The target is a NUDIX domain-containing protein from an Anaerolineae bacterium.

Target sequence: MMLGKFIVNVEGAITHEGRYLLGVRGKGETHEAGVLSLIGGKVEPDDISEGILEATLWRELKEEISLEVGSMVYVESHSFAVDPEKPVVDVVFLCQYIGGEPSITDPNEVEALYWMTAKAIQDDPHIPSWTRNSVAKAEQVRLRLGW

Starting nanobody, numbered sequentially along the chain: DVQLVESGGGLVQAGGSLRVSCAASGRSISNYDVGWFRQAPGKEREFVAAITGRDGSTYYADSVKGRFTISRDSAKNTVYLQMNSLKPEDTAVYYCAAREVVVRTGKFYPLYFPYWGQGTQVTVSS

Predicted structure:
Amino acid sequence: MMLGKFIVNVEGAITHEGRYLLGVRGKGETHEAGVLSLIGGKVEPDDISEGILEATLWRELKEEISLEVGSMVYVESHSFAVDPEKPVVDVVFLCQYIGGEPSITDPNEVEALYWMTAKAIQDDPHIPSWTRNSVAKAEQVRLRLGW
Amino acid sequence: DVQLVESGGGLVQAGGSLRVSCAASGRSISNYDVGWFRQAPGKEREFVAAITGRDGSTYYADSVKGRFTISRDSAKNTVYLQMNSLKPEDTAVYYCAAREVVVRTGKFYPLYFPYWGQGTQVTVSS
């Protein structure tokens, strides 16, 4: 019998000038294609290092959308299981955008990127509640930090 | 933030034409997608037409294709919707909406517009 295993997912609430970067999930995503969400990725089984959550997020942002971030600050974690056999721990970081010209490497994963205020995100019923909630919490952290 | 003000609505006879305008302030609309949406009484708001930031690609709902034309005048920071061959079912409040696009790779999504004007009434009589 196998021990219980979790997928570890990390997401960036990437902020710039009081706005957050959201991406439209591409058709190649098996879950919620066309949905606006935070950019992120999974910790890979072969990734063994200290600071693996931050390192994974930094790599995903650079590789997927050519974006550079500076400080990463923990916002929240939560768990869920769309597939009951593949439970997920999801960790959200507030990230300061510092550079890079955003682009999309694989349109099957991300089809568009938008800058949106926290209020615009909260007020849009087409954005999933978990994304709206994560950004709301990230916004509280951002204001406290003076970013 | 961008602010949007619609104008040009009114009463027009079926078969007639009308042009509505969306004047933007606060930011240049050349980097924004600008869309027109409409809402008839008791119905959901629906997409009508859009013009994308930077490249100026245009998109139309099937119900207006061939009859409506969206255009942009960057010097006036204004987007226009020319509505020809109007029908009573075109009667609605027409809203202008905008979003700031970072990058897009293909499919146009008529969702996720954070900035909206107040709307302008278009009434088509039979």
């Amino acid at each position: 019998m196998m021990l219980g295993k979790f997928i570890v997912n990390v997401e960036g609430a990437i902020t710039h000038e009081g706005r957050y970067l959201l991406g439209v999930r591409g058709k190649g995503e098996t879950h919620e294609a066309g949905v606006l969400s935070l950019i992120g990725g999974k910790v890979e089984p072969d990734d063994i290092s200290e600071g693996i959550l931050e390192a994974t997020l930094w790599r995903e942002l650079k590789e997927e959308i050519s974006l550079e971030v500076g400080s990463m600050v923990y916002v929240e974690s939560h768990s869920f299981a769309v597939d009951p056999e593949k439970p997920v721990v999801d960790v959200v970081f507030l990230c300061q955008y510092i550079g890079g010209e955003p682009s999309i490497t694989d349109p099957n994963e991300v089809e568009a990127l938008y800058w949106m205020t926290a209020k615009a995100i909260q007020d849009d019923p087409h954005i999933p509640s978990w994304t709206r909630n994560s950004v709301a919490k990230a916004e509280q952290v951002r204001l406290r930090l003076g970013w | 933030d961008v602010q949007l003000v619609e104008s040009g609505g009114g009463l027009v006879q079926a078969g007639g034409s009308l042009r509505v305008s969306c004047a933007a302030s606060g930011r240049s609309i050349s980097n924004y997608d600008v869309g027109w949406f409409r809402q008839a009484p008791g119905k959901e708001r629906e997409f009508v037409a859009a013009i994308t930031g930077r490249d100026g690609s245009t998109y139309y709902a099937d119900s207006v294709k061939g009859r409506f034309t969206i255009s942009r005048d960057s010097a006036k920071n204004t987007v226009y919707l020319q509505m020809n061959s109007l029908k009573p079912e075109d009667t609605a409040v027409y809203y202008c909406a905008a979003r700031e696009v970072v990058v897009r790779t293909g499919k146009f999504y008529p969702l996720y517009f954070p900035y909206w004007g107040q709307g302008t009434q278009v009434t088509v009589s039979s």

All structures and binding changes described here are computational predictions, not experimental observations.

## Design 1: Tyr109His

For this binder, Tyr109His is predicted to hinder binding. In the starting nanobody, the first working design, Tyr109 of CDR3 lies against target Val24 and Gly34 and hydrogen-bonds to target Glu111. The mutant cannot be placed reliably on the target, so its contacts are unknown. Histidine can also donate a hydrogen bond, but it may be too short to reach the carboxylate. The mutation is dropped.

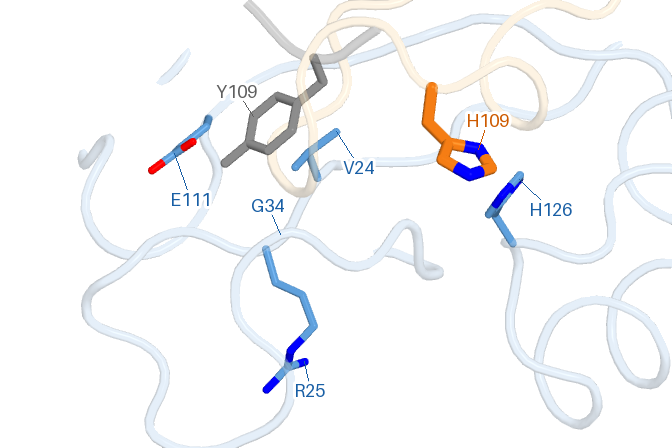
Tyr109His overlaid on the earlier pose, with the old side chain in gray, the new one in orange, and target residues, including Val24, Gly34 and Glu111, in blue. Here and below, any dashes link polar atoms that lie close in one sampled model; the text goes by what most predictions agree on, which may be fewer bonds.

## Design 2: Glu100Ser and Tyr109Glu

The Glu100Ser, Tyr109Glu double mutant is expected to bind less avidly than the working design. Glu100, also in CDR3, forms a salt bridge with target Arg19 and rests against target Trp115. No dependable complex emerges for the mutant, but serine cannot make that salt bridge, and glutamate at 109 would bring a negative charge toward target Glu111. Either change could be responsible, and neither is kept.

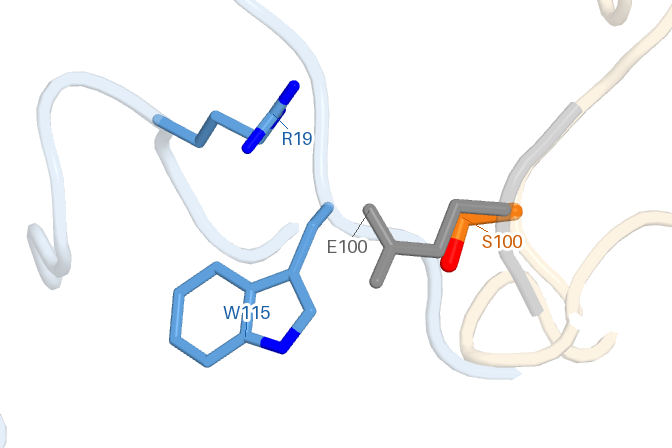
Glu100Ser overlaid on the earlier pose, beside target Arg19 and Trp115.

## Design 3: Tyr112Leu

With Tyr112Leu, the binder ends up binding worse in the model. Tyr112 of CDR3 does two jobs: it hydrogen-bonds to the backbone of target Gly34 and Leu36, and it nestles against target Leu36, His126 and Ile127. The mutant's pose is uncertain. Leucine is hydrophobic but has neither a hydroxyl nor a flat ring, which suggests that nonpolar bulk alone is insufficient here. Tyrosine stays.

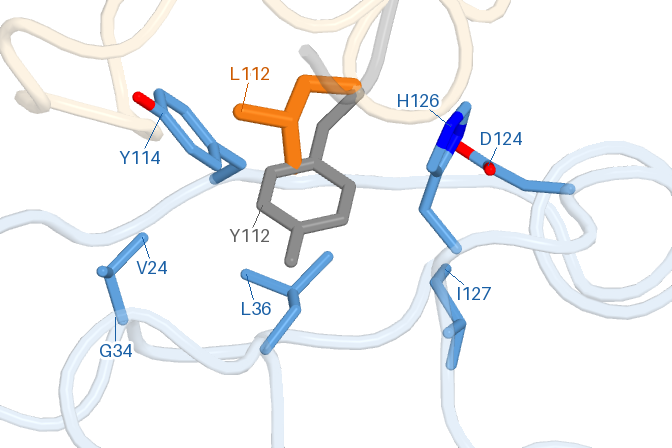
Tyr112Leu superimposed on the earlier pose, among target residues including Gly34, Leu36, His126 and Ile127.

## Design 4: Tyr109Asn

Relative to the working design, Tyr109Asn is predicted to be detrimental to binding. The model finds no convincing arrangement for this complex. Asparagine offers a donor group, but on a side chain much shorter than tyrosine, so it probably falls short of target Glu111 while covering less of target Val24 and Gly34. The working design is unchanged.

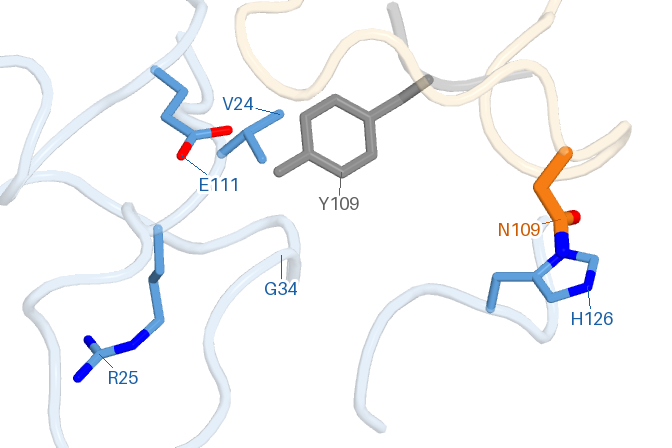
Tyr109Asn laid onto the earlier pose, near target Val24, Gly34 and Glu111.

## Design 5: Arg99Phe

With the working design as the baseline, Arg99Phe lowers the computed affinity. Arg99 of CDR3 both leans on target Tyr114 and hydrogen-bonds to it. Phenylalanine could in principle lie against that ring, but it cannot supply the side-chain hydrogen bond. The mutant's placement is unresolved, so a need for arginine's guanidinium group is only an inference. Arginine is retained.

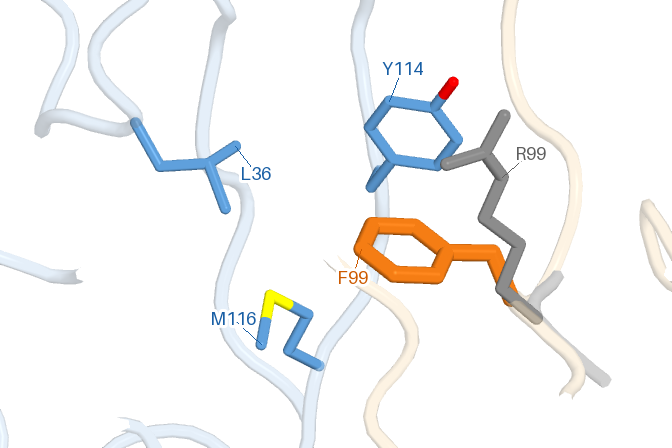
Arg99Phe with target Leu36, Tyr114 and Met116.

## Design 6: Tyr109Phe and Tyr115Asn

Together, Tyr109Phe and Tyr115Asn hinder this binder's predicted binding. Phenylalanine keeps the ring at 109 but lacks the hydroxyl that bonds to target Glu111. Binder Tyr115, in CDR3, only grazes target Arg19 and Thr117. The missing hydroxyl is a plausible cause, but with two mutations and no trustworthy structure the loss cannot be assigned. Both are discarded.

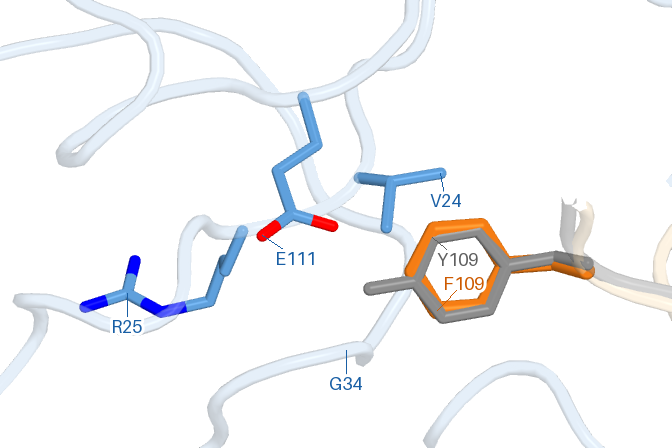
Tyr109Phe with target Val24, Arg25, Gly34 and Glu111.

## Design 7: Glu100Leu

The Glu100Leu mutant is expected to bind the target less avidly than the working design. Leucine might still cover target Trp115, as the glutamate does, but it cannot pair with target Arg19. Although the new contacts cannot be established, this single mutation suggests that the negative charge is useful here. Glutamate remains.

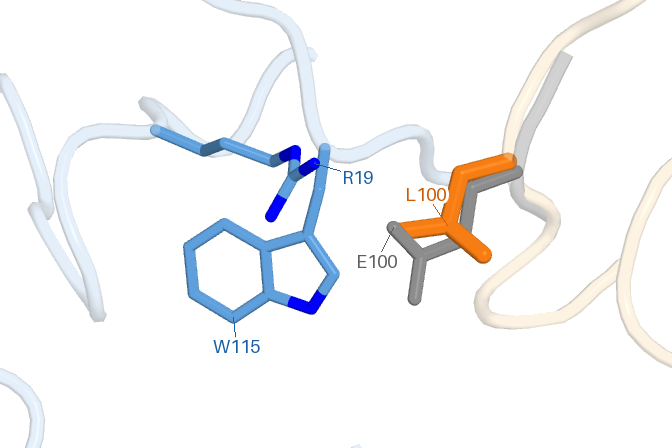
Glu100Leu beside target Arg19 and Trp115.

## Design 8: Arg27Lys and Tyr109His

As for Arg27Lys combined with Tyr109His, the binder ends up with poorer predicted binding. Arg27 of CDR1 sits close to the like charge of target Arg19, and lysine, also positive, would presumably leave any repulsion in place. The complex is not modelled with confidence. Because Tyr109His is already unfavorable alone, the result says little about Arg27Lys. Neither is carried forward.

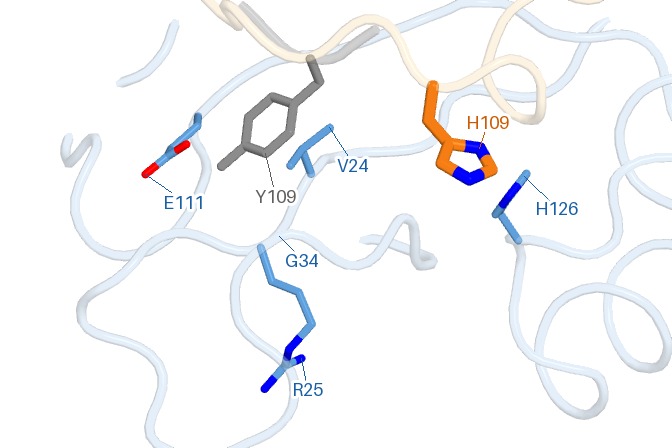
Tyr109His from the double mutant, overlaid on the earlier pose near target Val24, Gly34 and Glu111.

## Design 9: Tyr112Val

The model rates Tyr112Val as detrimental to binding relative to the working design, and gives it no reliable pose. Valine is probably too small to span target Leu36, His126 and Ile127, and its side chain cannot bond to the target backbone. Two aliphatic replacements now point to the value of tyrosine's ring, its hydroxyl or both. The mutation is set aside.

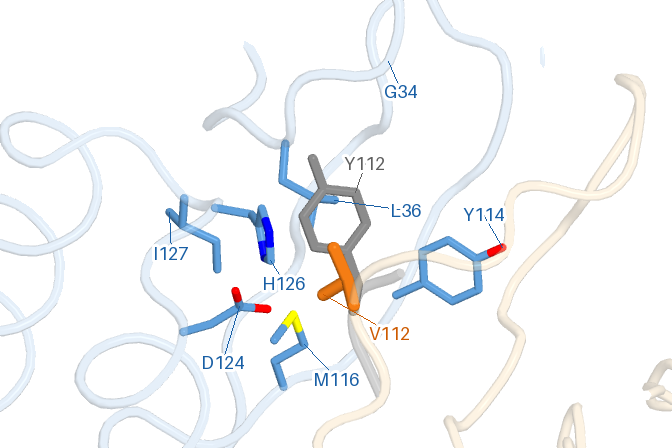
Tyr112Val among target residues including Gly34, Leu36, His126 and Ile127.

## Design 10: Tyr109Arg

Against the working design, Tyr109Arg raises the predicted affinity. Arginine keeps the contact with target Gly34, gives up the one with target Val24, and replaces the hydrogen bond to target Glu111 with a salt bridge. The position thus appears to need a donor long enough to reach the carboxylate, preferably a charged one, and can do without a ring. That reading also fits the histidine, asparagine, glutamate and phenylalanine designs. Tyr109Arg enters the working design.

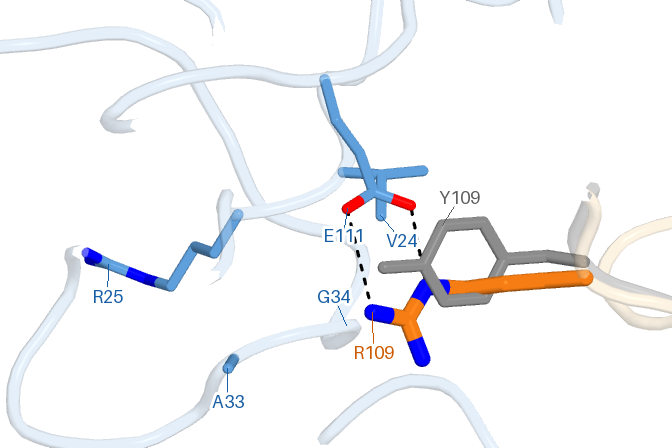
Tyr109Arg with target Val24, Arg25, Ala33, Gly34 and Glu111.

## Design 11: Thr105Val

For this binder, Thr105Val is predicted to help binding. Thr105 of CDR3 touches target Ile104 and Pro107, and its backbone hydrogen-bonds to that of target Glu111. Valine preserves all of this and also packs against Glu111. The two side chains have nearly the same shape, so the gain plausibly comes from presenting a methyl group in place of a hydroxyl to largely nonpolar neighbors. The mutation is kept.

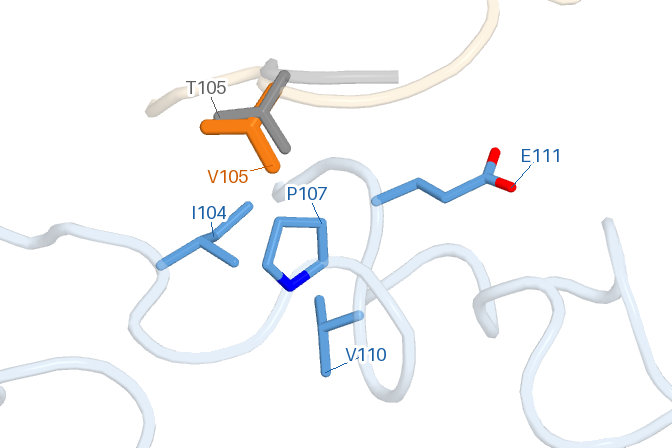
Thr105Val with target Ile104, Pro107, Val110 and Glu111.

## Design 12: Lys107Pro and Leu111Val

The Lys107Pro, Leu111Val double mutant is expected to bind far less avidly than the working design. Both positions lie in CDR3, where Lys107 only brushes target Glu111 and Leu111 rests on target His126. The mutant has no well-defined binding mode. Proline could distort the loop, or the shorter valine could loosen the histidine contact, and this design cannot distinguish the two. The pair is rejected.

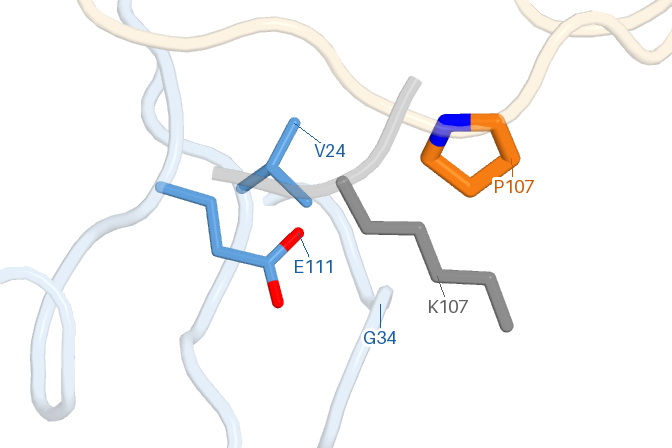
Lys107Pro superimposed on the earlier pose, with target Val24, Gly34 and Glu111.

## Design 13: Ser28Thr

With Ser28Thr, the modelled binder ends up binding about as well as before. Neither serine nor threonine at this CDR1 position makes a lasting contact with the target, so the extra methyl group probably has little to act on. Elsewhere, binder Tyr112 gains a contact with target Val24, without evident benefit. The working design keeps serine.

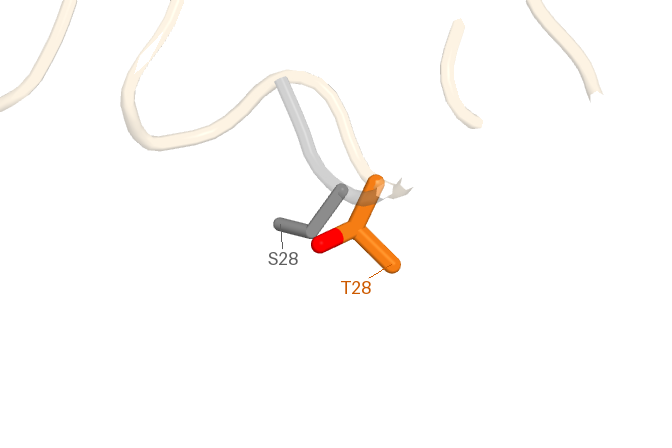
Ser28Thr, with no target residue close enough to be drawn.

## Design 14: Lys107Pro

On its own, Lys107Pro is predicted to be highly detrimental relative to the working design. This mutation is therefore enough to produce a large loss like that of design 12. Lysine's glancing contact with target Glu111 hardly explains it, and the mutant again cannot be positioned with confidence. Proline restricts backbone rotation and removes an amide hydrogen, so it may prevent CDR3 from taking the shape that presents the neighboring residues. Lysine stays.

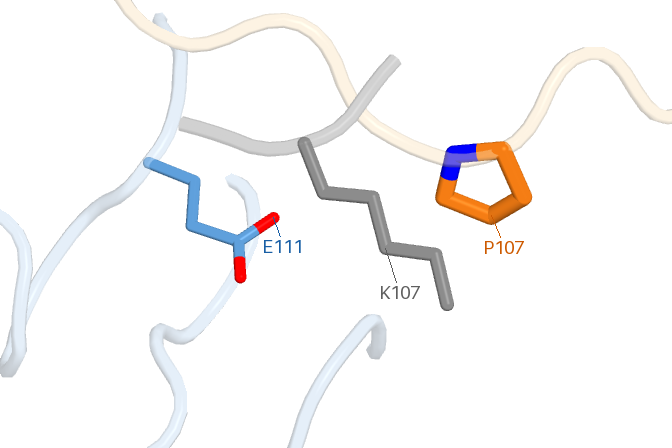
Lys107Pro laid onto the earlier pose, beside target Glu111.

## Design 15: Leu111Val and Pro114Asp

With the working design as the baseline, Leu111Val plus Pro114Asp raises the computed affinity. Valine maintains leucine's contact with target His126. Pro114 of CDR3 lies against target Met116 and Ala120; aspartate keeps both contacts, adds one with target Thr117, and hydrogen-bonds to that threonine's backbone and side chain. Binder Tyr115 also settles against Thr117, and binder Tyr112 against target Val24.

A carboxylate is well suited to accepting hydrogen bonds from a backbone amide and an adjacent hydroxyl, which makes this an attractive explanation. Neither mutation is tested alone, however, so the gain belongs to the pair. Both are carried forward.

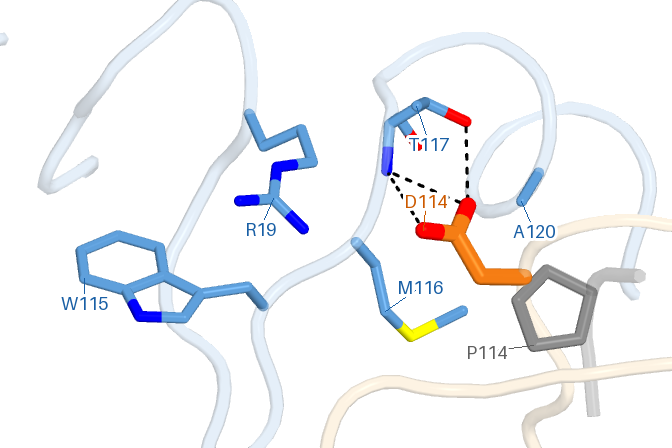
Pro114Asp with target Arg19, Trp115, Met116, Thr117 and Ala120.

## Design 16: Thr52Ser

Thr52Ser helps this binder's predicted binding. The position lies in CDR2, and neither threonine nor serine engages the target consistently, so the contacts do not explain the gain. Removing a methyl group may have an indirect effect within the nanobody. Serine joins the working design.

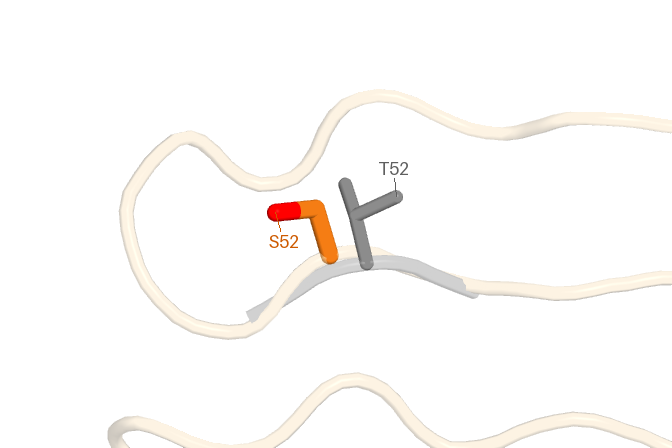
Thr52Ser, with no target residue near enough to appear.

## Design 17: Tyr32Ser

The Tyr32Ser mutant is expected to bind less avidly than the working design. Tyr32 of CDR1 only skims target Arg19, and serine makes no persistent contact. The larger changes are indirect: binder Glu100 loses its salt bridge with Arg19, and binder Asp114 no longer packs against target Thr117, while binder Tyr115 gains a hydrogen bond to Arg19. The ring at 32 may help hold the charged pair in position, and the new bond apparently does not compensate. Tyrosine is retained.

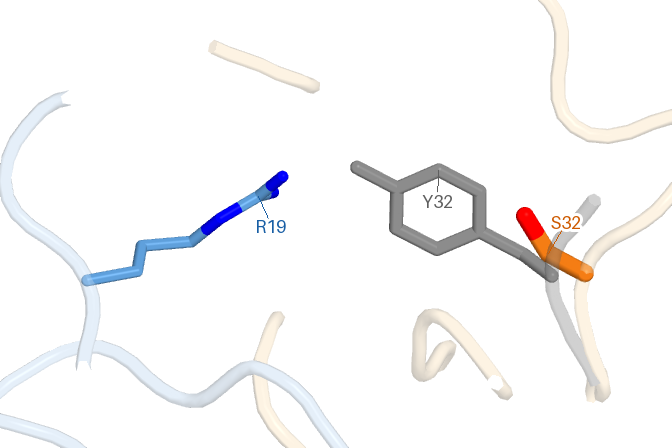
Tyr32Ser beside target Arg19.

## Design 18: Arg99Lys

As for Arg99Lys, the binder ends up binding far worse in the model, and no credible complex is obtained. Lysine conserves the positive charge but lacks the flat guanidinium group, which can both lie against a ring and donate hydrogen bonds in several directions. Taken with Arg99Phe, this suggests that neither charge nor flatness alone satisfies target Tyr114. The mutation is not adopted.

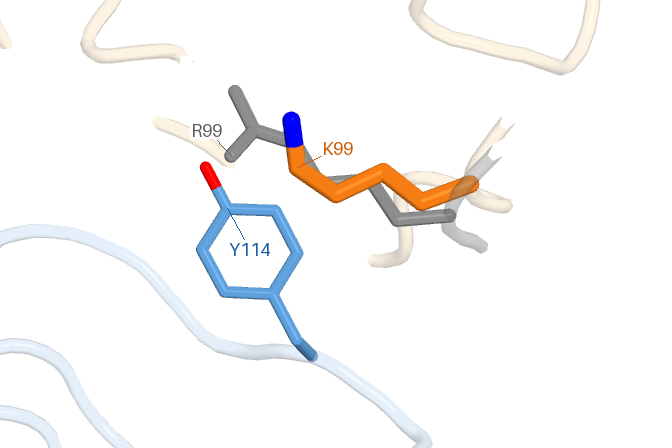
Arg99Lys beside target Tyr114.

## The resulting nanobody

The best design overall is design 16, which carries Thr52Ser, Thr105Val, Tyr109Arg, Leu111Val and Pro114Asp. It is predicted to bind far better than the starting nanobody, and its interface is modelled with confidence.

Final sequence: DVQLVESGGGLVQAGGSLRVSCAASGRSISNYDVGWFRQAPGKEREFVAAISGRDGSTYYADSVKGRFTISRDSAKNTVYLQMNSLKPEDTAVYYCAAREVVVRVGKFRPVYFDYWGQGTQVTVSS

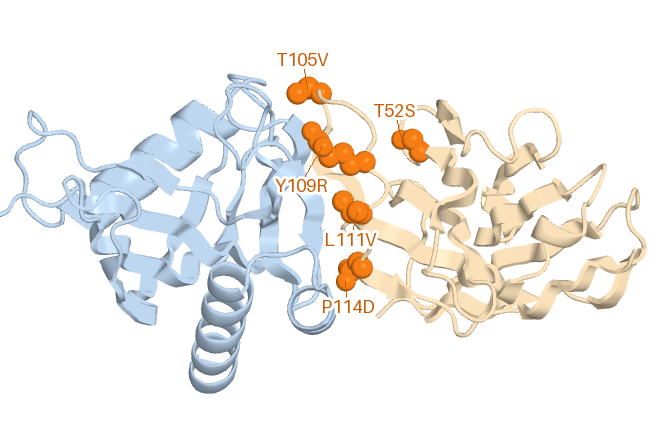
The whole final complex, with the target in pale blue, the binder in pale orange, and the side chains that differ from the start as orange spheres.

## What the target asks of a binder

The predictions favor an interface carried by CDR3. The backbone of binder residues 100, 102, 103, 105 and 106 hydrogen-bonds along the target strand that runs from Glu111 to Trp115. Valines at binder positions 101 to 103, which are never varied, supply nonpolar contacts, and valine is preferred to threonine at 105.

Around this strand pairing, the favored side chains each match a particular partner: arginine at 99 for target Tyr114, glutamate at 100 for target Arg19, and arginine at 109 for target Glu111. Tyrosine at 112 combines packing with hydrogen bonds to the backbone of target Gly34 and Leu36. Valine at 111 and aspartate at 114, facing target His126 and Thr117 respectively, are favored as a pair. Outside CDR3, the model prefers Tyr32 and Ser52 in the binder despite little or no direct contact.

The predictions argue against short or acidic side chains at binder position 109, aliphatic ones at 112, and loss of the charge at 100. The heaviest penalties fall on proline at 107 and lysine at 99, a reminder that neither a marginal contact nor a conserved charge makes a mutation safe.